# An antibody Fv against a DUF86 domain-containing protein

The starting design is an antibody Fv, with heavy (HC) and light (LC) chains, set against a largely helical face of a DUF86 domain-containing protein from an Actinomycetes bacterium.

Target: MDRDRVLAKLDQLRGYLEELRSLVPGSFEGYVRPPVRRACERPLQIVVEAAVDTCALMVAGLRLGLPAEEDDLFSKLADAGVSTADMAERLREMKGLRNLLAHDYPRVDDRIVFETLRSGLGDLEAFMEQVARYPRERASG

Starting design: VH: EVQLVESGGGLVQPKGSLKLSCAASGFYIKIRWMNWVRQAPGKGLEWVARIRVKGQGYVTYYADSVKDRFTISRDDSQSMLYLQMNNLKTEDTAMYYCVRRSNRYWGQGTSVTVSS VL: DIQMTQSPASLSASVGETVTITCRASGNIINDLAWFQQKQGKSPQLLVYNANRLADGVPSRFSGSGSGTQYSLKINSLQPEDFGSYYCQHHATTSTTFGGGTKLEIK

Computed backbone of the complex, before any changes:
């Protein structure tokens, strides 16, 4: 496994997450202001893409096999002990939110989107911590 | 604002069938894994079934105690989760909860009693 | 599948005391463990997730700890409203396992 590539991707993800966090307000009232909601969409896409890329690098580097579908990346890491099974669910939810905003925008409820997004910021931080810890335990698990 | 409301419970005879429903609001069910958990009277919690999302082929998983008798399903457009229970046994008597996995949101439960 | 062994099965304590409930996993679960409280007649409520993270709105007298195969829930300065049952939970990607539960009775 190329540890340096994984660490570089985590650094990118951290930077993108800090940018997204700076845009997400602490209240729903702040979020529904027109420029705020739209301003979060592209940074969310970038953050999700970086998280998926990190998972793909780990799956390839650990030789966990090709995923049957893209969403299986998260489960493969959890099965290998890189991240928790709880984290696999949380990452899938963030990817689902990104897809929801990209494809169903006129039909989405802003309060639901805001609550999902706000909780996901902490989830992504936890994901980075889990991945960063994994190489220390590679030999024995 | 997040709500999970179960329905469809009741009294049923052994070997009978029952279909439970769960109406979800305050979140988008289509992006989440969903579960059923049950609790027999005076007993602990027992996970029953899980269904993944469309992007994962709606793959399902079951506890050994209910495998081949129960079927979990979902209708994402209507924000509904279902549990079809066939060939019911007295040990299936329990409160059944609709649950988002790894989440603090549980429904109120719907009661199923299997007795002659 | 991972088995979860929770102890004690029941516990009596006075208001103001500190109690500890333990949960042992049959294999390393990498802090993928949650604690729930269930008051009689109510649905379970999340207290702790990822072994040591307190859920929103849960009083700071609750805390979770542990790693590997051994985990604990600690309740400092027990209050009358803490009476009820407590469960640990482990998620796997394909299944979920609960501990057997602990009934906490206030003396």
């Amino acid at each position: 496994m190329d540890r340096d590539r994984v660490l570089a991707k985590l650094d990118q993800l951290r930077g993108y997450l800090e940018e997204l966090r700076s845009l997400v307000p602490g209240s729903f009232e702040g979020y529904v202001r027109p420029p705020v909601r739209r301003a979060c969409e592209r940074p969310l896409q970038i953050v999700v893409e970086a998280a998926v890329d990190t998972c793909a690098l780990m799956v390839a580097g650990l030789r966990l096999g090709l995923p049957a579908e893209e969403d299986d990346l998260f489960s493969k890491l959890a099965d290998a002990g890189v991240s928790t099974a709880d984290m696999a669910e949380r990452l899938r939810e963030m990817k689902g939110l990104r897809n929801l905003l990209a494809h169903d925008y006129p039909r989405v409820d802003d309060r639901i989107v805001f609550e999902t997004l706000r909780s996901g910021l902490g989830d992504l931080e936890a994901f980075m911590e889990q991945v960063a810890r994994y190489p220390r335990e590679r030999a024995s698990g | 604002e997040v709500q999970l409301v179960e329905s469809g419970g009741g009294l049923v005879q052994p070997k009978g069938s029952l279909k439970l429903s769960c109406a979800a609001s305050g979140f988008y069910i289509k992006i989440r894994w969903m579960n059923w958990v049950r609790q027999a009277p005076g007993k602990g919690l027992e996970w029953v079934a899980r269904i993944r999302v469309k992007g994962q082929g709606y793959v399902t998983y079951y506890a050994d105690s209910v495998k081949d008798r129960f079927t979990i399903s979902r209708d994402d457009s209507q924000s509904m989760l279902y549990l079809q229970m066939n060939n019911l046994k007295t040990e299936d008597t329990a409160m059944y909860y609709c649950v988002r996995r790894s989440n603090r949101y549980w429904g109120q439960g719907t009661s199923v009693t299997v007795s002659s | 599948d991972i088995q979860m062994t929770q102890s004690p099965a029941s516990l009596s304590a006075s208001v103001g005391e500190t109690v500890t409930i333990t949960c042992r996993a049959s294999g390393n679960i990498i802090n993928d463990l949650a604690w729930f409280q269930q008051k009689q007649g109510k649905s379970p409520q999340l207290l702790v997730y990822n072994a040591n993270r307190l859920a929103d709105g849960v009083p700071s007298r609750f805390s979770g700890s542990g790693s590997g195969t051994q985990y604990s829930l600690k309740i400092n300065s027990l209050q009358p409203e803490d009476f009820g049952s407590y469960y640990c939970q482990h998620h796997a990607t394909t299944s979920t396992t609960f501990g057997g539960g602990t009934k906490l009775e206030i003396k």

All structures and binding changes here are computed predictions, not observations. Numbering is sequential along each chain, and residues without an HC or LC label belong to the target.

In CDR-H1, HC Tyr28 rests on the target's hydrophobic Leu100, Val108 and Ile112. HC Lys30, HC Arg32 and HC Arg101 form salt bridges with Asp104, Glu93 and Glu89, respectively, while the light chain lies along the stretch from Asp79 to Asp86. Each candidate is made from, and compared with, the best design so far, called the incumbent.

## CDR-H1 and the light-chain contacts

Candidate 1 combines HC Tyr28→Lys with LC Asp32→Tyr in CDR-L1 and underperforms in silico. The original tyrosine covers the hydrophobic patch and hydrogen-bonds to the Asp109 backbone, while the aspartate bonds to the backbone of Ala85 and Asp86. No reliable pose emerges, and either substitution could be responsible.

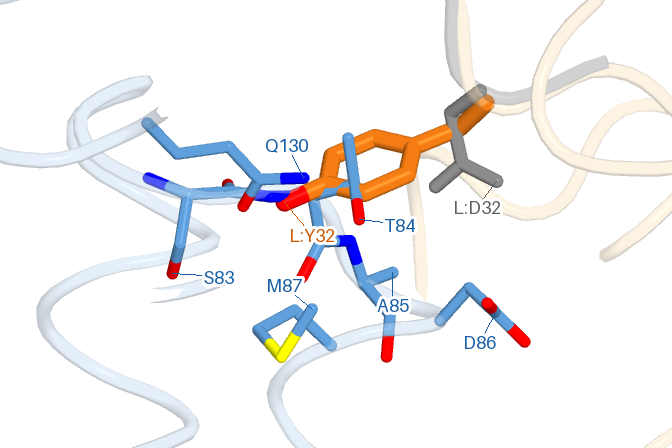
LC Asp32→Tyr is overlaid on the earlier pose near target Thr84, Ala85 and Asp86, with the old side chain gray, the new one orange and target residues blue. These views use one predicted model apiece and draw its polar contacts as dashes; the text counts only contacts that most of the models share.

Candidate 2, HC Tyr28→Arg with the framework substitution LC Tyr49→Phe, underperforms in silico and cannot be placed with confidence. LC Tyr49 only grazes Arg90 in the incumbent. Putting a charge on the hydrophobic patch therefore seems the likelier problem, although the pairing leaves this unproven.

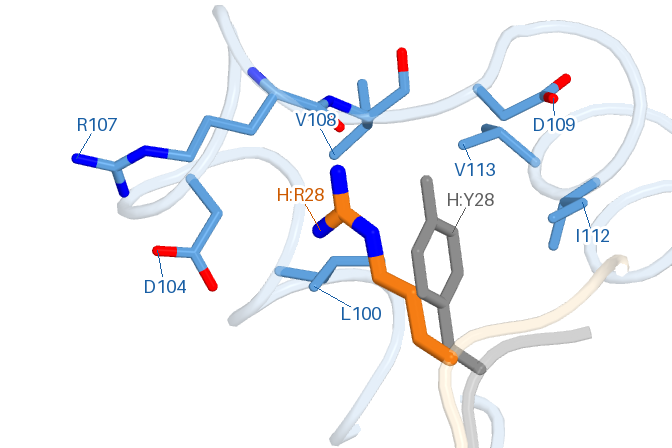
HC Tyr28→Arg is overlaid on the earlier pose beside target Leu100, Val108 and Ile112.

With HC Lys30→Phe alone, candidate 3 underperforms in silico. The lysine lies against Leu100 and pairs with Asp104, whereas the phenylalanine's contacts are uncertain. A bulky hydrophobic ring may be a poor match for this partly charged edge of the patch.

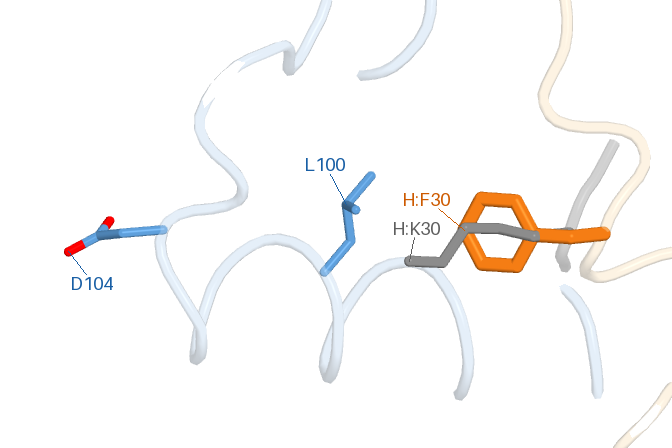
HC Lys30→Phe is shown with target Leu100 and Asp104.

## CDR-H3, CDR-L3 and the surface around Arg90

Candidate 4 carries HC Ser102→Pro in CDR-H3 and LC Thr93→Asn in CDR-L3, and it outperforms the incumbent in silico. Proline gives up serine's hydrogen bonds to Asp86, Glu89 and Arg90 and instead packs against Arg90. Asparagine keeps the bond to Asp79 and trades contact with Ala85 for packing and a backbone hydrogen bond at Ser75.

Elsewhere, HC Gln56 gains a hydrogen bond to Asp71 and HC Asn103 gains one to Arg90, though HC Arg52 approaches the like-charged Arg92. A stiffer loop, a longer polar reach, or both could explain the gain. Both substitutions are carried forward.

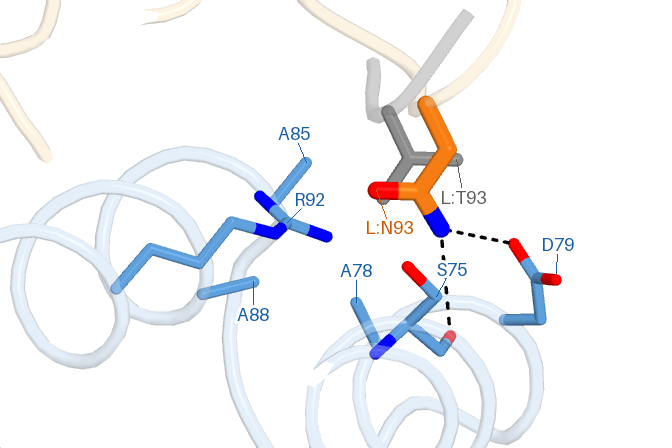
LC Thr93→Asn is shown with target Ser75, Asp79 and Ala85.

LC Asp32→Asn and LC Tyr49→Asp leave candidate 5 about level in silico, so the incumbent stays. The asparagine preserves contact with Thr84 and the bond to the Ala85 backbone. LC Asp49 replaces packing against Arg90 with a salt bridge, but it sits near the acidic Asp86, and HC Asn103 loses its bond to Arg90. These effects plausibly cancel.

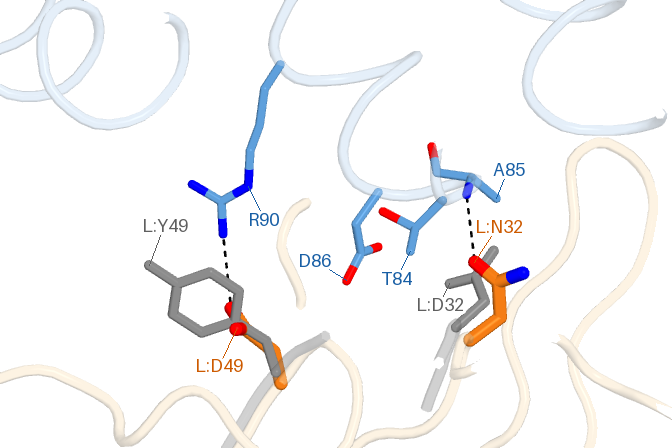
LC Asp32→Asn and LC Tyr49→Asp appear with target Thr84, Ala85, Asp86 and Arg90.

## The flanks of the interface

Candidate 6 makes two CDR-H1 substitutions, HC Phe27→His and HC Tyr28→Lys, and underperforms severely in silico. The phenylalanine only brushes Ile112, while the tyrosine supplies broad packing and a backbone hydrogen bond. As with the earlier charged replacements of HC Tyr28, there is no dependable pose, which suggests that the patch prefers an aromatic cover.

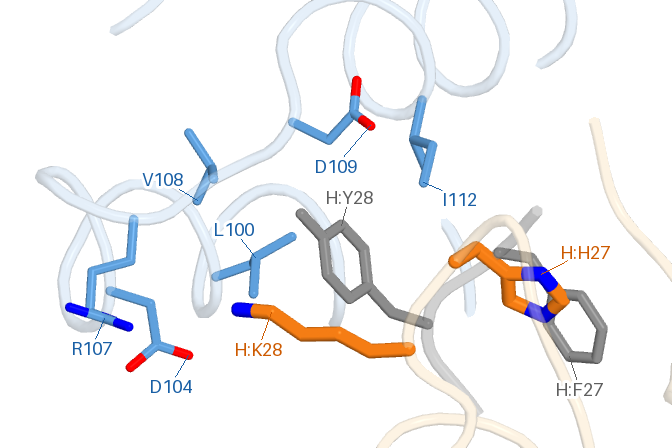
HC Phe27→His and HC Tyr28→Lys are overlaid on the earlier pose near target Leu100, Val108 and Ile112.

Pairing LC Asp32→Gly with LC Arg53→His in CDR-L2, candidate 7 underperforms in silico. Glycine loses the bond to Ala85 and hardly reaches Thr84. Histidine exchanges faint contacts with Ala126 and Glu129 for packing and a backbone bond at Gly122. The pose shifts, and heavy-chain contacts with Arg92, Gly96 and Asp104 disappear, so a local gain can come with distant losses.

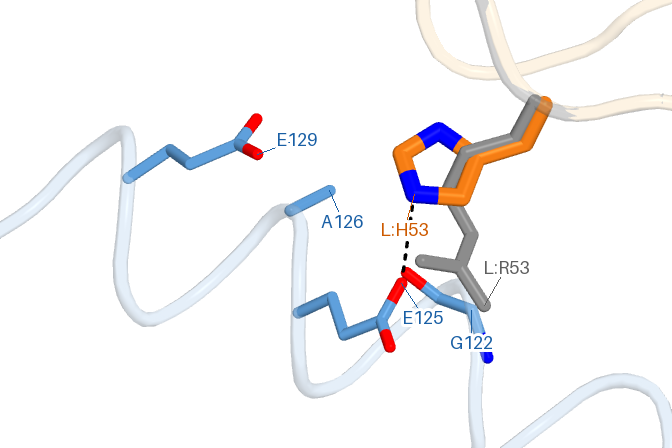
LC Arg53→His appears near target Gly122, Ala126 and Glu129, with the old binder overlaid on the new pose.

## The central helix and its neighboring loops

Candidate 8, HC Pro102→Arg with LC Asn50→His in CDR-L2, underperforms by a wide margin in silico. The proline rests against Arg90, and the asparagine bonds to Thr84 and touches Asp86. The new arrangement is unresolved, but repulsion from Arg90 and disruption of a close polar fit are both plausible.

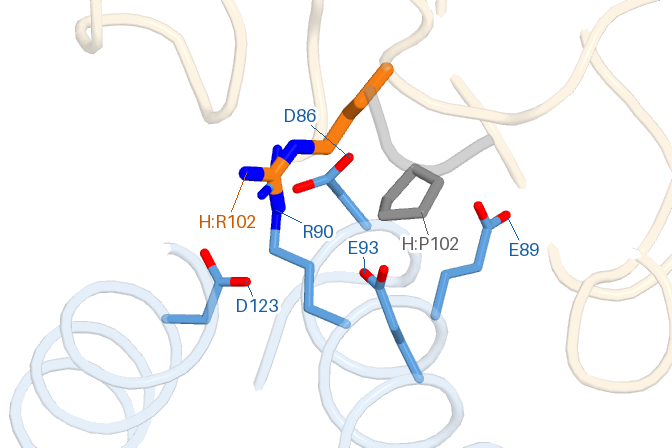
HC Pro102→Arg is overlaid on the earlier pose near target Glu89, Arg90 and Glu93.

In candidate 9, HC Lys30→Leu joins HC Arg101→Lys in CDR-H3, and the pair greatly underperforms in silico. In the incumbent, HC Lys30 pairs with Asp104, and HC Arg101 with Asp86 and Glu89. Without a trustworthy pose the cause stays open, though leucine echoes the hydrophobic substitution of candidate 3.

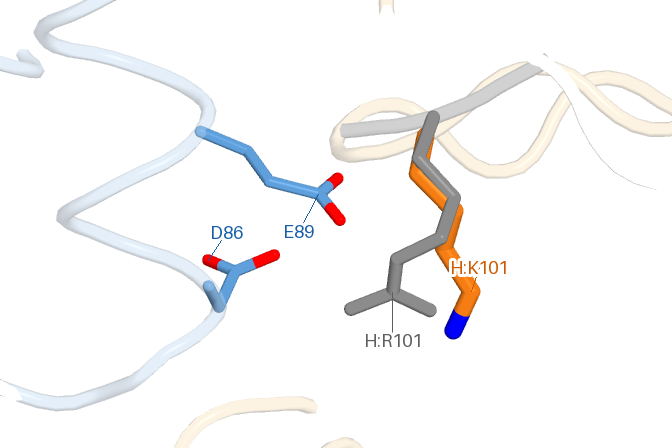
HC Arg101→Lys is shown with target Asp86 and Glu89.

Candidate 10 introduces HC Gly55→Arg in CDR-H2 and LC Ala92→Asp in CDR-L3, and it underperforms in silico. The arginine turns a marginal contact with Glu69 into a salt bridge, but it also nears the positive Lys95, and HC Gln56 loses its bond to Asp71. The aspartate, like the alanine, only skims Ala85. The new bridge apparently fails to cover the costs.

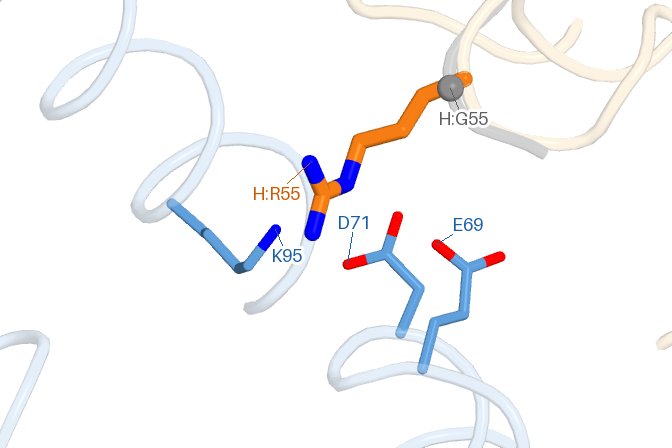
HC Gly55→Arg is shown with target Glu69, Asp71 and Lys95.

A single CDR-L1 substitution, LC Ile30→Asn, gives candidate 11, which outperforms in silico and becomes the incumbent. Both side chains pack against Gly81, so the contacts do not explain the gain. An amide may simply suit the polar backbone of this target loop better than a hydrocarbon does.

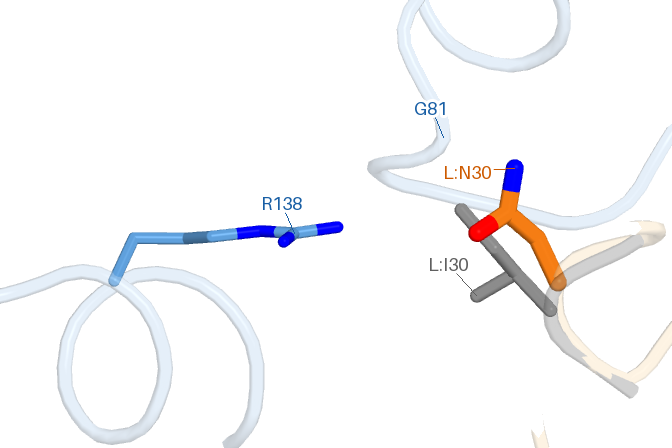
LC Ile30→Asn is shown with target Gly81 and Arg138.

Candidate 12, HC Pro102→Trp, underperforms heavily in silico. Proline now fits against Arg90 and Glu93, and the tryptophan variant has no convincing placement. Together with candidate 8, this suggests limited room or a need for proline's backbone constraint.

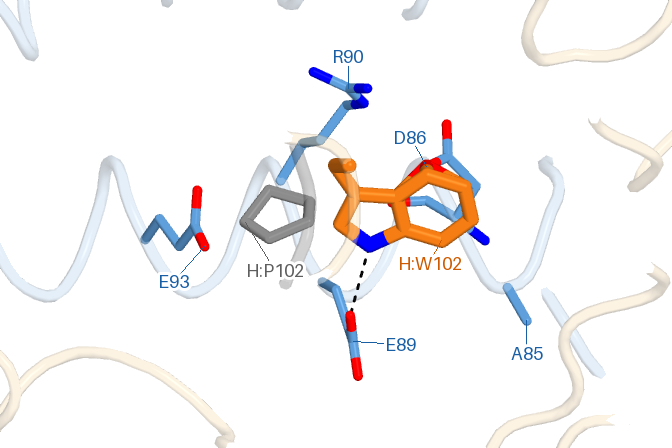
HC Pro102→Trp is shown with target Glu89, Arg90 and Glu93.

## CDR-H2 and the light-chain edge

With HC Arg50→Ser in CDR-H2 and LC Arg53→Phe, candidate 13 underperforms in silico. Neither residue at HC position 50 makes steady target contact. Phenylalanine lies against Ala126 and Glu129 but cannot keep arginine's salt bridge to the latter. The links from HC Asn103 to Arg90 and from HC Arg104 to Asp86 also vanish, so the cost may be partly indirect.

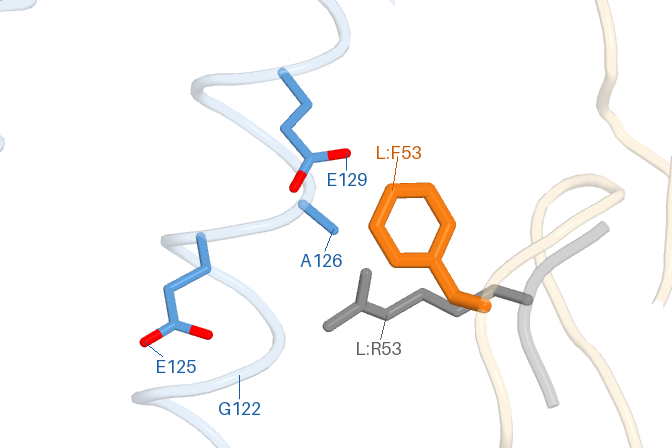
LC Arg53→Phe is shown with target Ala126 and Glu129.

Candidate 14 combines HC Gln56→Leu in CDR-H2 with LC Asp32→Ile and underperforms sharply in silico. The glutamine lightly touches Asp71 and Arg92, while the aspartate bonds to the backbone of Ala85 and Asp86. No clear pose results, but isoleucine's side chain cannot make those bonds, which offers one explanation.

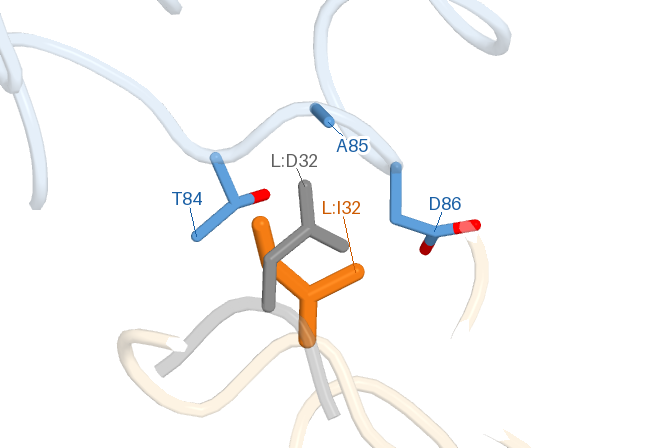
LC Asp32→Ile is shown with target Thr84, Ala85 and Asp86.

## Facing the target's acidic side chains

Candidate 15, HC Arg101→Ser with LC Asn31→Gly in CDR-L1, roughly matches the incumbent in silico and is not kept. Serine replaces the salt bridges to Asp86 and Glu89 with a hydrogen bond to Glu89, and LC position 31 stays in marginal contact with Thr84. The bridges may contribute little overall, perhaps because pairing charges requires stripping water from them.

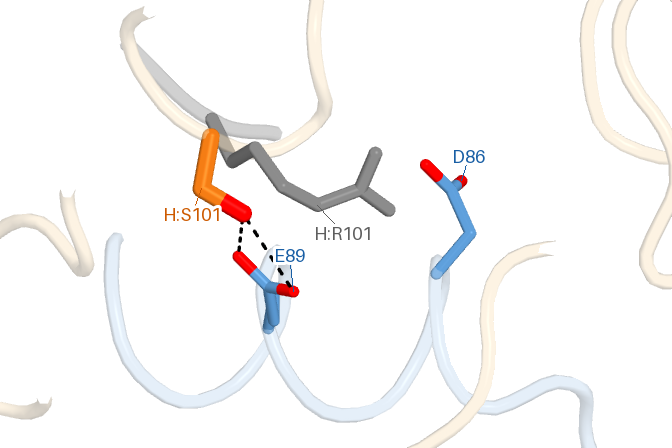
HC Arg101→Ser is shown with target Asp86 and Glu89.

Candidate 16 couples HC Arg101→Ser with HC Lys30→Gln and outperforms in silico, so both are kept. Serine again bonds to Glu89, while glutamine gives up the Asp104 bridge and only grazes Leu100. The new contacts arise in CDR-H2, where HC Arg52 bonds to the Glu70 backbone and pairs with Asp71, and HC Gln56 packs against Glu70. These may account for the gain, but neither substitution is tested alone.

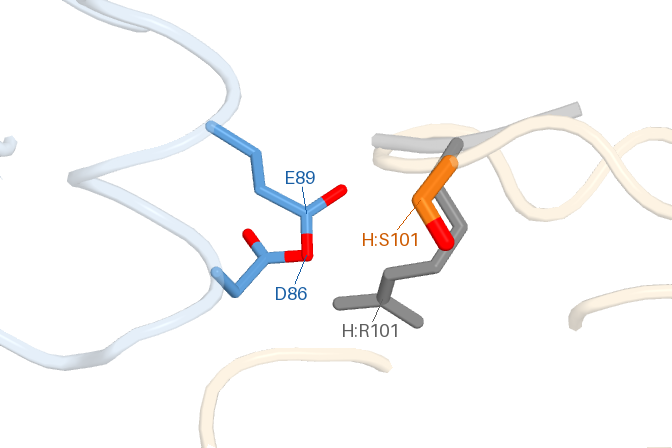
HC Arg101→Ser appears beside target Asp86 and Glu89.

## The whole interface

Candidate 16 is the best design overall and far outperforms the start in silico. It carries HC Lys30→Gln, HC Arg101→Ser, HC Ser102→Pro, LC Ile30→Asn and LC Thr93→Asn.

Final design: VH: EVQLVESGGGLVQPKGSLKLSCAASGFYIQIRWMNWVRQAPGKGLEWVARIRVKGQGYVTYYADSVKDRFTISRDDSQSMLYLQMNNLKTEDTAMYYCVRSPNRYWGQGTSVTVSS VL: DIQMTQSPASLSASVGETVTITCRASGNINNDLAWFQQKQGKSPQLLVYNANRLADGVPSRFSGSGSGTQYSLKINSLQPEDFGSYYCQHHANTSTTFGGGTKLEIK

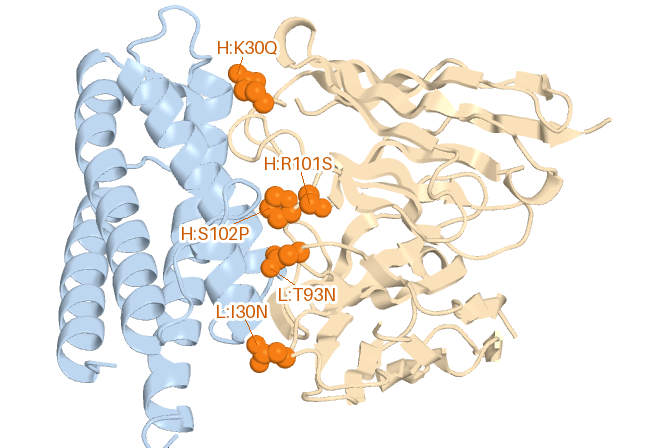
The final complex shows the target in pale blue and the binder in pale orange, with side chains that differ from the start as orange spheres.

The predictions favor an aromatic HC Tyr28 over Leu100 and Ile112, a compact HC Pro102 against Arg90, and aspartate or asparagine at LC position 32 to bond with the Ala85 backbone. They also favor asparagines at LC positions 30, 50 and 93, facing Gly81, Thr84 and Ser75 with Asp79, although only LC Asn30 is tested in isolation. HC Arg32 and HC Trp33 keep their contacts with Glu93 and Glu89 but are never varied.

Neutral polar residues serve at HC positions 30 and 101, and an added salt bridge does not assure better predicted binding when a like charge lies nearby. The predictions argue against positive charge on the hydrophobic patch, large side chains at HC position 102, and hydrophobic replacements at HC position 30 or LC position 32, with the caution that much of this evidence comes from paired substitutions.